The starting design is an antibody Fv, modelled against a bacterial ABM domain-containing protein. Every structure and outcome here is a computational prediction, and none comes from an assay.

Target: MSEKLYTVAVLKAQTGKFNELVAVLEELARQTRQEAGALQYGFYRNQEDPNTILSFEEWQDTDFESAHWKTPHLISAVEKFKDILDGEPIVYKSHQII

Starting design: VH: QITLKESGPTLVKPTQTLTLTCTVSGFSLEFNGIHWIRQPPGKALEWLGVIILLALDYYNAAFMSRLTITKDNSKNQVVLTMNNMDPVDTATYYCARFSPREKQLAYWGQGTLVTVSS VL: DIQMTQSPSSLSASVGDRVTITCKASQDIDNSLAWYQQKPGKAPKLLIYDTTKLQTGVPDRFSGSGYGTDFTFTISSLQPEDIATYFCQQSKRFYRTFGQGTKLEIK

This is the structural model for those sequences.
């Protein structure tokens, strides 16, 4: 399991809670970028639906990304999602093919 | 192909703890949420909770004091534990998978009957 | 919590009839509504998602409409195999809330 892992998450904020979502994700990103194996970790606003945020993440391998899900900063962010998100987050995990 | 199967059927005495196992195949548990839903005989579906990855478990407020959902990715299993069972908890229990395409519970287990009686 | 109120509770119709079931949400859920069919002793089957979109393999006699709080499910021409209970369900939040169901029978 030495291949890099690429993760895309789709996070839609409830009406009126976009700035709250950004605040949660700013702190999450600040701490995640300090994790071993977090090569890239960023959040981007969807142009067509501006309440939707996409992550783009590059991890050294699947073991580092799996460890990320056990960190206090991810757990804290996810607990806040319960009251902020419009529905369940969607997460895609991939490896490069081109 | 995606499949889910609940353990059971189960007979449980009042005050005992229920443990149900949902065994899955055709997808990775690390990826999408597994929900638990129950249906008392002749009644509406009741959503119990969800587990998405190891970091998020979220429960129906009516059950959260006695309900735990955990998962074991290596065994392709999601486990429901419900403490202090009562005859009113008699129901068919389902596990179901969230599908990103539909954004809904598109895949369901066949259900398992849990009977709570002396 | 978002409550889903479904009507009618039961419905009896003849083969070939148009059947309509309504569902009301206690809060605005945009189009985050699904319809399920459940036959006795079976798990629910997803028919419609995002209010109007048919799941793969679902006949086009089934349809859905609505937005916000008021939703309608229609069977354009009832068939004998459509005997079932039908449920609406919101997915606007992490938690899911189901309507109480509509039991559909053939006259």
């Amino acid at each position: 399991m030495s291949e890099k892992l690429y993760t895309v998450a789709v996070l839609k904020a409830q009406t009126g809670k976009f700035n709250e979502l950004v605040a949660v994700l700013e702190e999450l990103a600040r701490q995640t970028r300090q994790e071993a194996g977090a090569l890239q970790y960023g959040f981007y606003r969807n142009q067509e639906d501006p309440n939707t945020i996409l992550s783009f993440e590059e991890w050294q391998d699947t073991d580092f990304e799996s460890a990320h899900w056990k960190t206090p900063h991810l757990i804290s962010a996810v607990e806040k999602f319960k009251d902020i998100l419009d529905g369940e987050p969607i997460v895609y995990k991939s490896h490069q093919i081109i | 192909q995606i499949t889910l199967k609940e353990s059971g059927p189960t007979l449980v005495k009042p005050t005992q703890t229920l443990t149900l196992t949902c065994t899955v195949s055709g997808f990775s548990l690390e990826f999408n949420g597994i929900h638990w839903i129950r249906q008392p005989p002749g009644k509406a579906l009741e959503w119990l909770g969800v587990i998405i990855l190891l970091a998020l478990d979220y429960y129906n407020a009516a059950f959260m004091s006695r309900l735990t959902i955990t998962k074991d990715n290596s065994k392709n299993q999601v486990v429901l534990t419900m403490n202090n069972m009562d005859p009113v908890d008699t129901a068919t229990y389902y596990c179901a998978r969230f599908s990103p395409r539909e954004k809904q519970l598109a895949y369901w287990g066949q259900g398992t009957l849990v009977t709570v009686s002396s | 919590d978002i409550q889903m109120t479904q009507s009618p509770s039961s419905l009896s119709a003849s083969v070939g009839d148009r059947v309509t079931i309504t569902c009301k949400a206690s809060q605005d859920i945009d189009n985050s509504l699904a319809w399920y069919q459940q036959k006795p002793g079976k798990a629910p089957k997803l028919l419609i998602y995002d209010t109007t979109k048919l799941q793969t393999g679902v006949p086009d006699r089934f349809s859905g409409s609505g937005y916000g709080t008021d939703f309608t499910f229609t069977i354009s021409s009832l068939q004998p195999e459509d005997i079932a209970t039908y449920f609406c369900q919101q997915s606007k939040r992490f938690y899911r809330t189901f309507g109480q169901g509509t039991k559909l029978e053939i006259k």

Numbering runs sequentially along each chain, and the contact partners named for antibody residues always belong to the target.

The Fv sits over the target's Leu85 to Pro89 loop, the strand that follows and a neighbouring helical surface. Target Glu88 is central, taking a hydrogen bond from heavy-chain His35 and a salt bridge from light-chain Arg96 while heavy-chain Ile52 and Phe98 pack against it. CDR-H2 covers target Trp69, Val78 and Lys82, and CDR-L3 follows the loop.

## Candidate 1

Heavy-chain L56G removes a side chain resting on Val78, and light-chain F94L replaces a ring lying across Leu85, Gly87, Glu88 and Pro89. The modelled interaction is about the same, so the starting design remains the parent sequence, the best so far and the basis for the next candidate.

Gly56 only grazes Val78, and Leu94 meets Lys82 and Glu88. A new hydrogen bond from heavy-chain Tyr58 to the Val78 backbone may offset the lost packing.

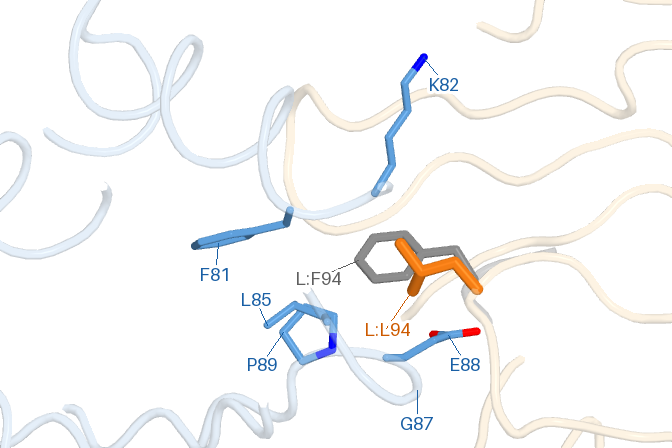
Light-chain F94L, with the old side chain gray, the new one orange and target residues including Lys82 and Glu88 blue. These views use one predicted model apiece and draw its polar contacts as dashes; the text counts only contacts that most of the models share.

## Candidate 2

Light-chain K92Y/R96Y replaces two positive residues: Lys92, which forms a salt bridge with Asp86 and a backbone hydrogen bond with Gly87, and Arg96, which pairs with Glu88. The modelled interaction holds roughly level, and the parent sequence stays.

Neither tyrosine finds a lasting contact. New heavy-chain packing on Trp69 and Phe81 may compensate for the missing salt bridges.

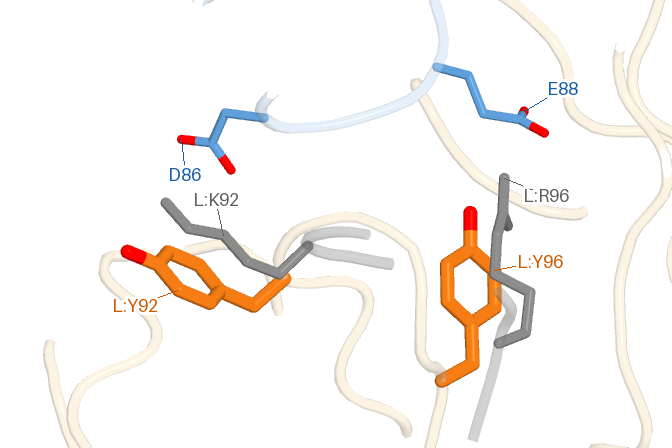
Light-chain K92Y/R96Y beside target Asp86 and Glu88.

## Candidate 3

Heavy-chain L53M/F98S comes with light-chain F94I. Leu53 touches Trp69, Phe98 covers Glu88 and Ile90, and Phe94 lies along the target loop. The modelled interaction gets much weaker, and all three are dropped.

The complex cannot be placed reliably. Trading a large ring for a small polar serine plausibly removes important packing, but that substitution is not isolated.

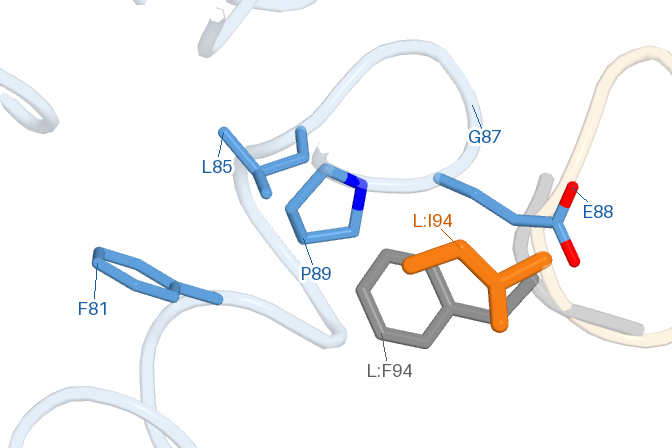
Light-chain F94I with target Phe81, Leu85 and Gly87 to Pro89.

## Candidate 4

Heavy-chain F31D/Y58F changes the phenylalanine against Tyr92 and Lys93 and the tyrosine against Lys82. The result is a weaker modelled interaction, so the parent sequence stands.

There is no dependable pose to inspect. Aspartate is the likelier culprit, since it swaps a broad packing surface for a charge, whereas Y58F removes only a hydroxyl.

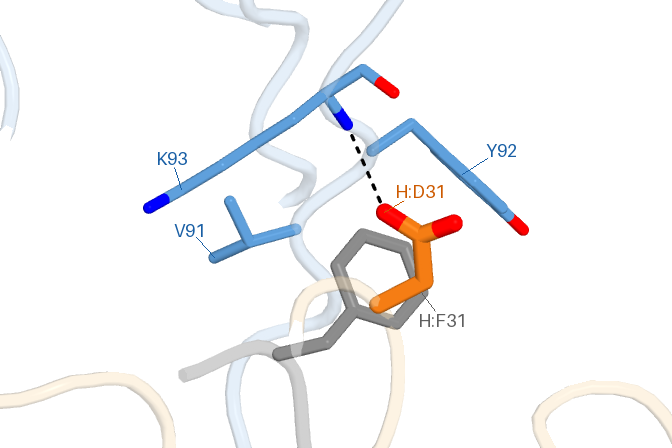
Heavy-chain F31D near target Val91, Tyr92 and Lys93.

## Candidate 5

Heavy-chain F31Y adds a hydroxyl to the ring on Tyr92 and Lys93, while light-chain F94I replaces the ring along the target loop. Little changes in the strength of the modelled interaction, and neither is kept.

Tyr31 retains its packing and adds a hydrogen bond to the Lys93 backbone, while Ile94 packs only against Pro89. Gain and loss may cancel. Tolerance of isoleucine here also points toward the heavy-chain substitutions as the trouble in candidate 3.

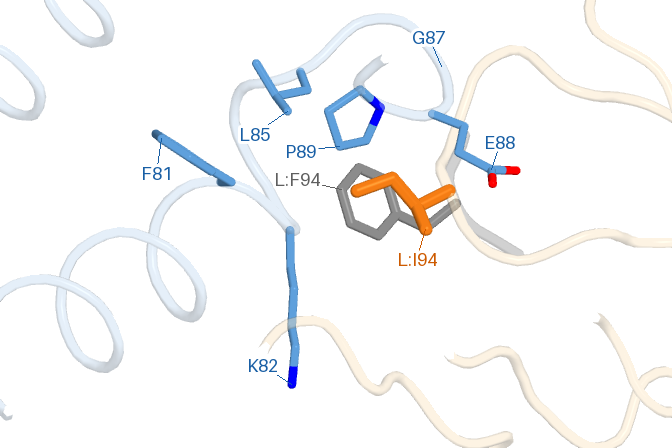
Light-chain F94I among target residues including Leu85, Glu88 and Pro89.

## Candidate 6

Heavy-chain A55D puts a charge where alanine brushes Trp69 and Ile75, and light-chain F94T shrinks the residue covering the target loop. The modelled interaction gets weaker, and the pair is discarded.

The pose is uncertain. One possible cost is stripping water from a carboxylate beside two hydrophobic target residues.

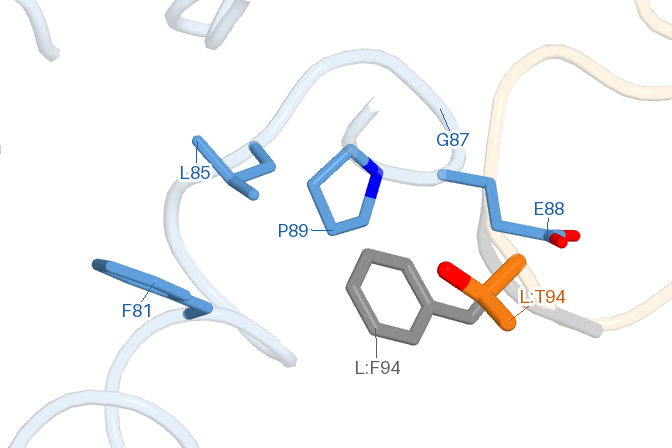
Light-chain F94T, laid onto the earlier design's pose, with target Phe81, Leu85 and Gly87 to Pro89.

## Candidate 7

Heavy-chain E30Y/F98Y replaces a glutamate that just reaches Ser66 and Lys93, along with the phenylalanine on Glu88 and Ile90. This weakens the modelled interaction, leaving the parent sequence in place.

No trustworthy contacts emerge. The space around heavy-chain position 98 may not accept a hydroxyl, though the new bulk at 30 could also be responsible.

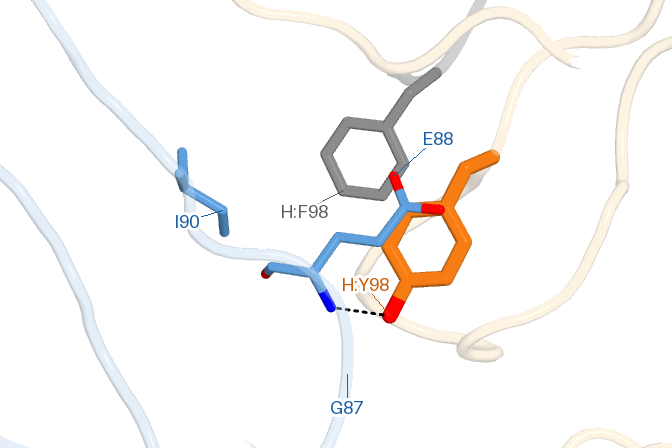
Heavy-chain F98Y beside target Gly87, Glu88 and Ile90.

## Candidate 8

Heavy-chain F31Y/Q104E joins light-chain F94N. Phe31 rests on Tyr92 and Lys93, Gln104 has no stable contact, and Phe94 covers the target loop. The modelled interaction gets stronger, and this becomes the parent sequence.

Asn94 hydrogen-bonds to the backbone of Gly87 and Glu88, a natural job for a small amide facing a loop. Tyr31 packs against Trp69, Val91 and Lys93 and hydrogen-bonds to Lys93, while Glu104 stays unengaged. Heavy-chain Leu53 and Leu56 gain helical contacts, although light-chain Lys92 loses its salt bridge. The new hydrogen bonds probably help, but no single substitution can take the credit.

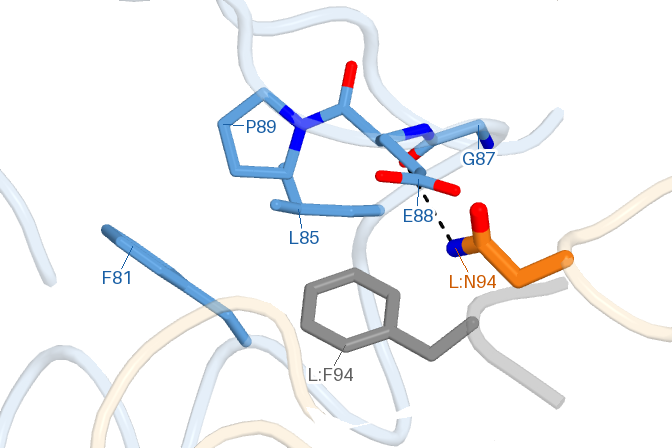
Light-chain F94N with target residues including Gly87 and Glu88.

## Candidate 9

Heavy-chain Y58F takes the hydroxyl off the ring on Lys82, and light-chain N94T replaces the asparagine bonded to Gly87 and Glu88. The modelled interaction strengthens again, and both enter the parent sequence.

The pose shifts. Phe58 settles against Val78, Phe81 and Pro89, Thr94 touches Leu85, and heavy-chain Leu53 gains Val91 and Lys93. A nonpolar ring on that hydrophobic patch may outweigh the lost hydrogen bonds. Both substitutions appeared in weaker candidates, 4 and 6, so their companions or the surrounding sequence probably mattered there.

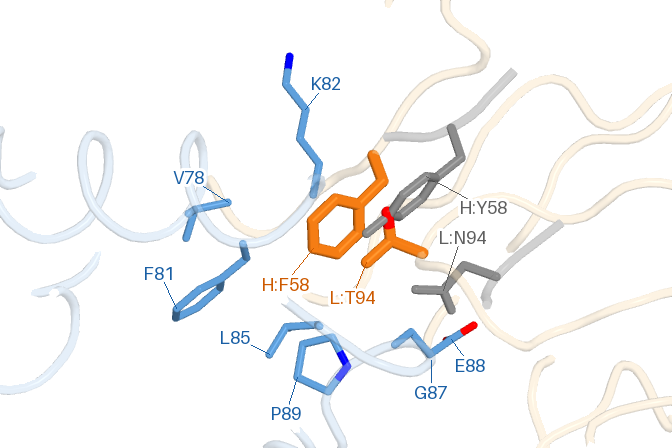
Light-chain N94T and heavy-chain Y58F with target residues including Val78, Phe81, Leu85 and Pro89.

## Candidate 10

Heavy-chain I52A/F98I trims two residues flanking Glu88, of which Ile52 also touches Pro89 and Phe98 also touches Ile90. The modelled interaction comes out weaker, and neither is carried forward.

Both smaller side chains scarcely reach the target, and the Fv moves. Their lost bulk probably helps seat it around target Glu88.

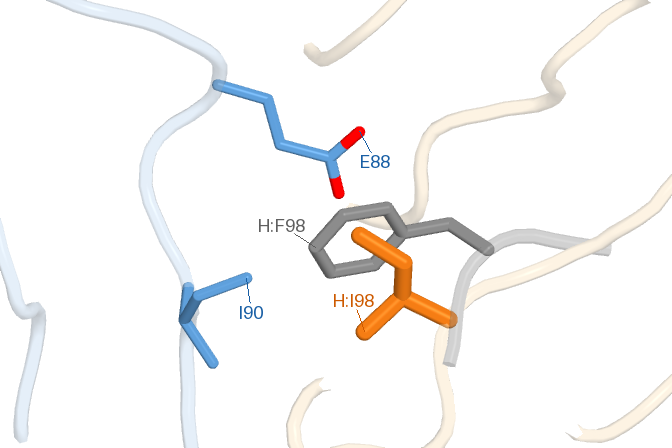
Heavy-chain F98I near target Glu88 and Ile90.

## Candidate 11

Heavy-chain L53I reshapes the leucine on Trp69, Val91 and Lys93. Light-chain K92R replaces a lysine that, in this parent sequence, again pairs with Asp86 and bonds to the Gly87 backbone. Together they weaken the modelled interaction and are set aside.

Ile53 loses Val91. Arg92 keeps the lysine's contacts and adds a hydrogen bond to Thr15, but approaches the positive Lys12. Lost packing or charge repulsion could explain the decline.

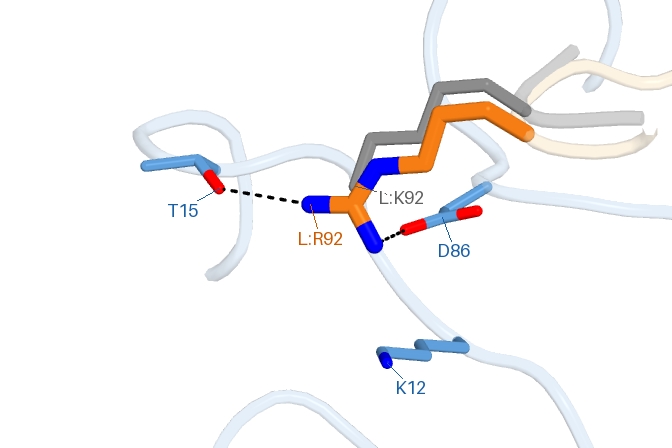
Light-chain K92R with target Lys12, Thr15 and Asp86.

## Candidate 12

Heavy-chain Y31W enlarges the ring on Lys93, and light-chain K92H/R96H replaces the partners of Asp86 and Glu88. A far weaker modelled interaction follows, so the parent sequence is retained.

In a shifted pose, Trp31 touches Val91 and Lys93, but the histidines, likely uncharged, form neither salt bridge. Heavy-chain Leu53 also leaves the target strand. Candidate 2 tolerated losing both bridges, so the larger ring or the changed seating may share the blame.

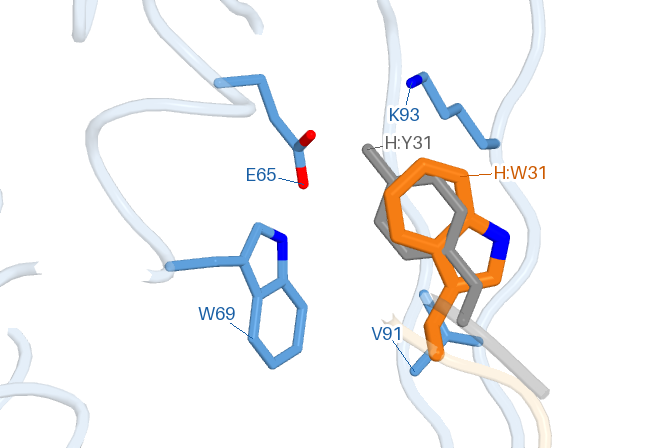
Heavy-chain Y31W, with the old binder laid onto the new pose, near target Glu65, Trp69, Val91 and Lys93.

## Candidate 13

Heavy-chain I52M/L53E alters the isoleucine on Glu88 and Pro89 and the leucine on Trp69, Val91 and Lys93. The modelled interaction weakens sharply, and both are rejected.

No reliable arrangement is found. Glutamate probably suits this largely nonpolar spot poorly despite the nearby target Lys93, and flexible methionine may add to the cost.

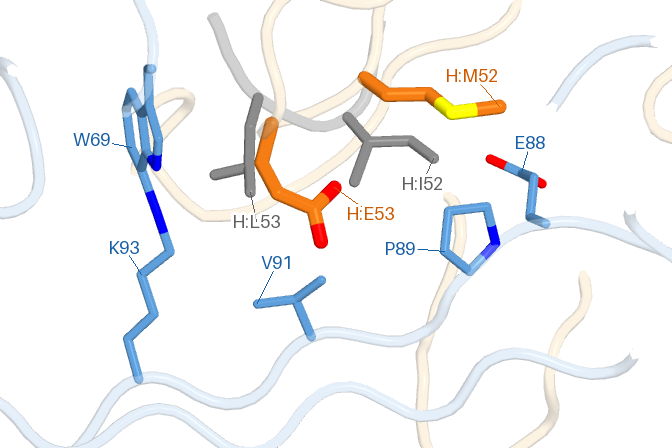
Heavy-chain I52M/L53E with target Trp69, Glu88, Pro89, Val91 and Lys93.

## Candidate 14

Heavy-chain L53V/F98H/P100A changes that same leucine, the ring on Glu88 and Ile90, and a proline on Ile90. Again the modelled interaction is much weaker, and the parent sequence stays.

The placement is too uncertain to read contacts from. All three substitutions reduce nonpolar surface, which may leave too little packing along the target strand.

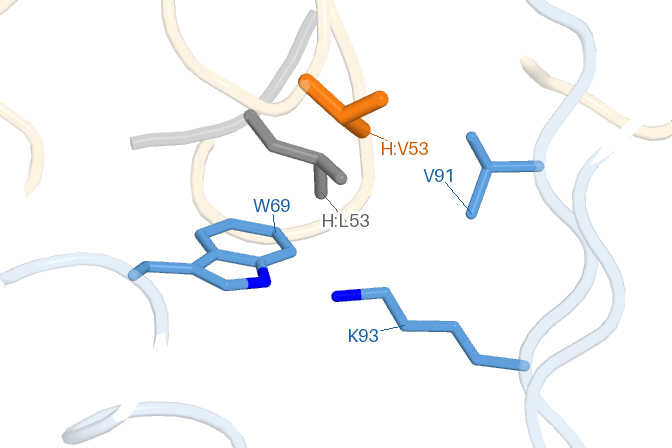
Heavy-chain L53V beside target Trp69, Val91 and Lys93.

## Candidate 15

Heavy-chain P100K/E102T replaces the proline on Ile90 and a glutamate with no consistent contact. The modelled interaction gets stronger, making this the new parent sequence.

Lys100 packs against Ile90 and Tyr92 and hydrogen-bonds to the Val91 backbone. Heavy-chain Lys103 now reaches Ile90 too, while Thr102 has no steady partner. Lysine offers a long aliphatic stem and hydrogen-bond donors that proline lacks, which probably suits the strand, though E102T may help indirectly. The gain comes despite light-chain Lys92 now lying near target Lys12.

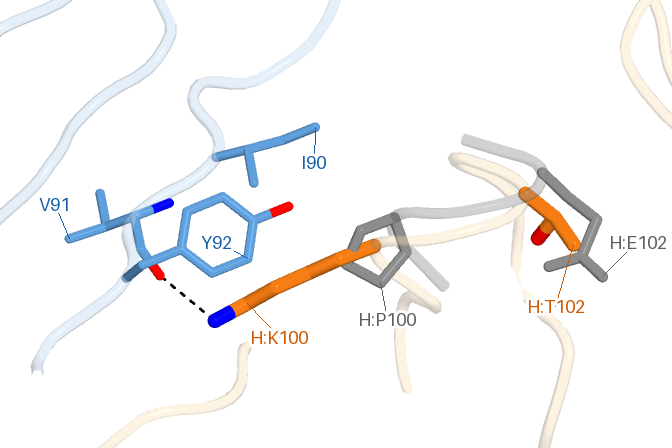
Heavy-chain P100K/E102T with target Ile90, Val91 and Tyr92.

## Candidate 16

Heavy-chain I34V/F98I shortens an isoleucine with no regular target contact and replaces the ring on Glu88 and Ile90. The modelled interaction becomes far weaker, and neither is adopted.

Ile98 keeps Glu88 but loses Ile90, the pose moves, and heavy-chain Leu53 comes off Val91 and Lys93. As in candidate 10, the ring appears to steady the Fv, although an internal effect of I34V cannot be excluded.

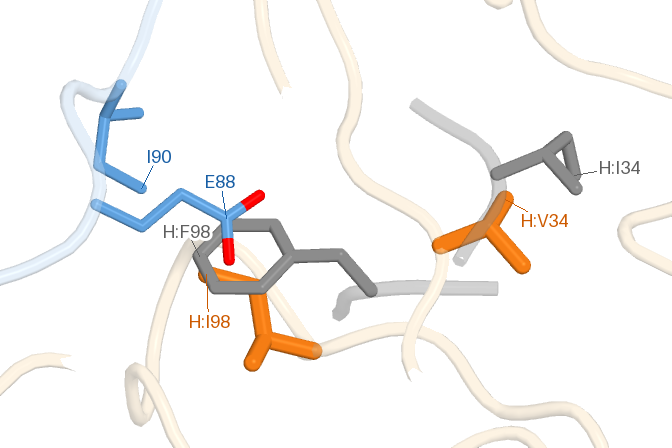
Heavy-chain I34V/F98I with target Glu88 and Ile90.

## What the predictions favor

The best design is candidate 15, whose modelled interaction is far stronger than the starting design's. It carries heavy-chain F31Y/Y58F/P100K/E102T/Q104E and light-chain F94T.

Final design: VH: QITLKESGPTLVKPTQTLTLTCTVSGFSLEYNGIHWIRQPPGKALEWLGVIILLALDFYNAAFMSRLTITKDNSKNQVVLTMNNMDPVDTATYYCARFSKRTKELAYWGQGTLVTVSS VL: DIQMTQSPSSLSASVGDRVTITCKASQDIDNSLAWYQQKPGKAPKLLIYDTTKLQTGVPDRFSGSGYGTDFTFTISSLQPEDIATYFCQQSKRTYRTFGQGTKLEIK

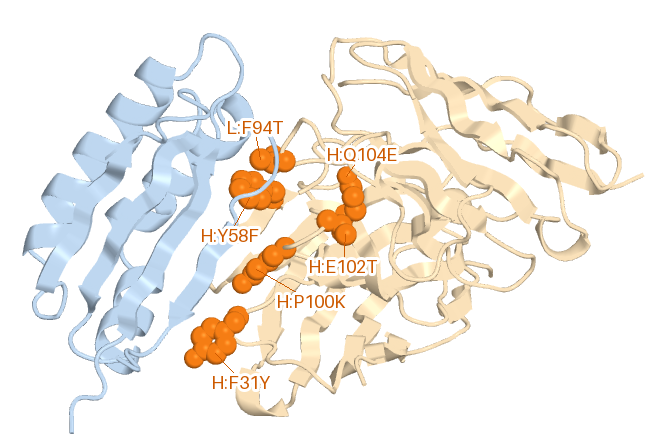
The whole final complex, with the target pale blue, the binder pale orange and side chains that differ from the start as orange spheres.

The predictions favor enclosing target Glu88 with polar partners, heavy-chain His35 and light-chain Arg96, and with hydrophobic bulk, heavy-chain Ile52 and Phe98. Nonpolar side chains suit the adjoining surface: heavy-chain Leu53 on Trp69 and Val91, and heavy-chain Phe58 on Phe81 and Pro89. Along the target strand, they favor residues able both to pack and to hydrogen-bond, such as heavy-chain Tyr31 and Lys100. Light-chain Lys92 complements Asp86, though the light-chain salt bridges are dispensable in one early candidate. Light-chain position 94 is permissive, with small polar residues appearing in the improved designs.

The predictions disfavor shrinking heavy-chain positions 52, 53 and 98 or making them more polar. Every candidate that alters one of them has a weaker modelled interaction, though each carries more than one substitution. With the same caveat, acidic side chains look best avoided at heavy-chain 31, 53 and 55, near target Trp69.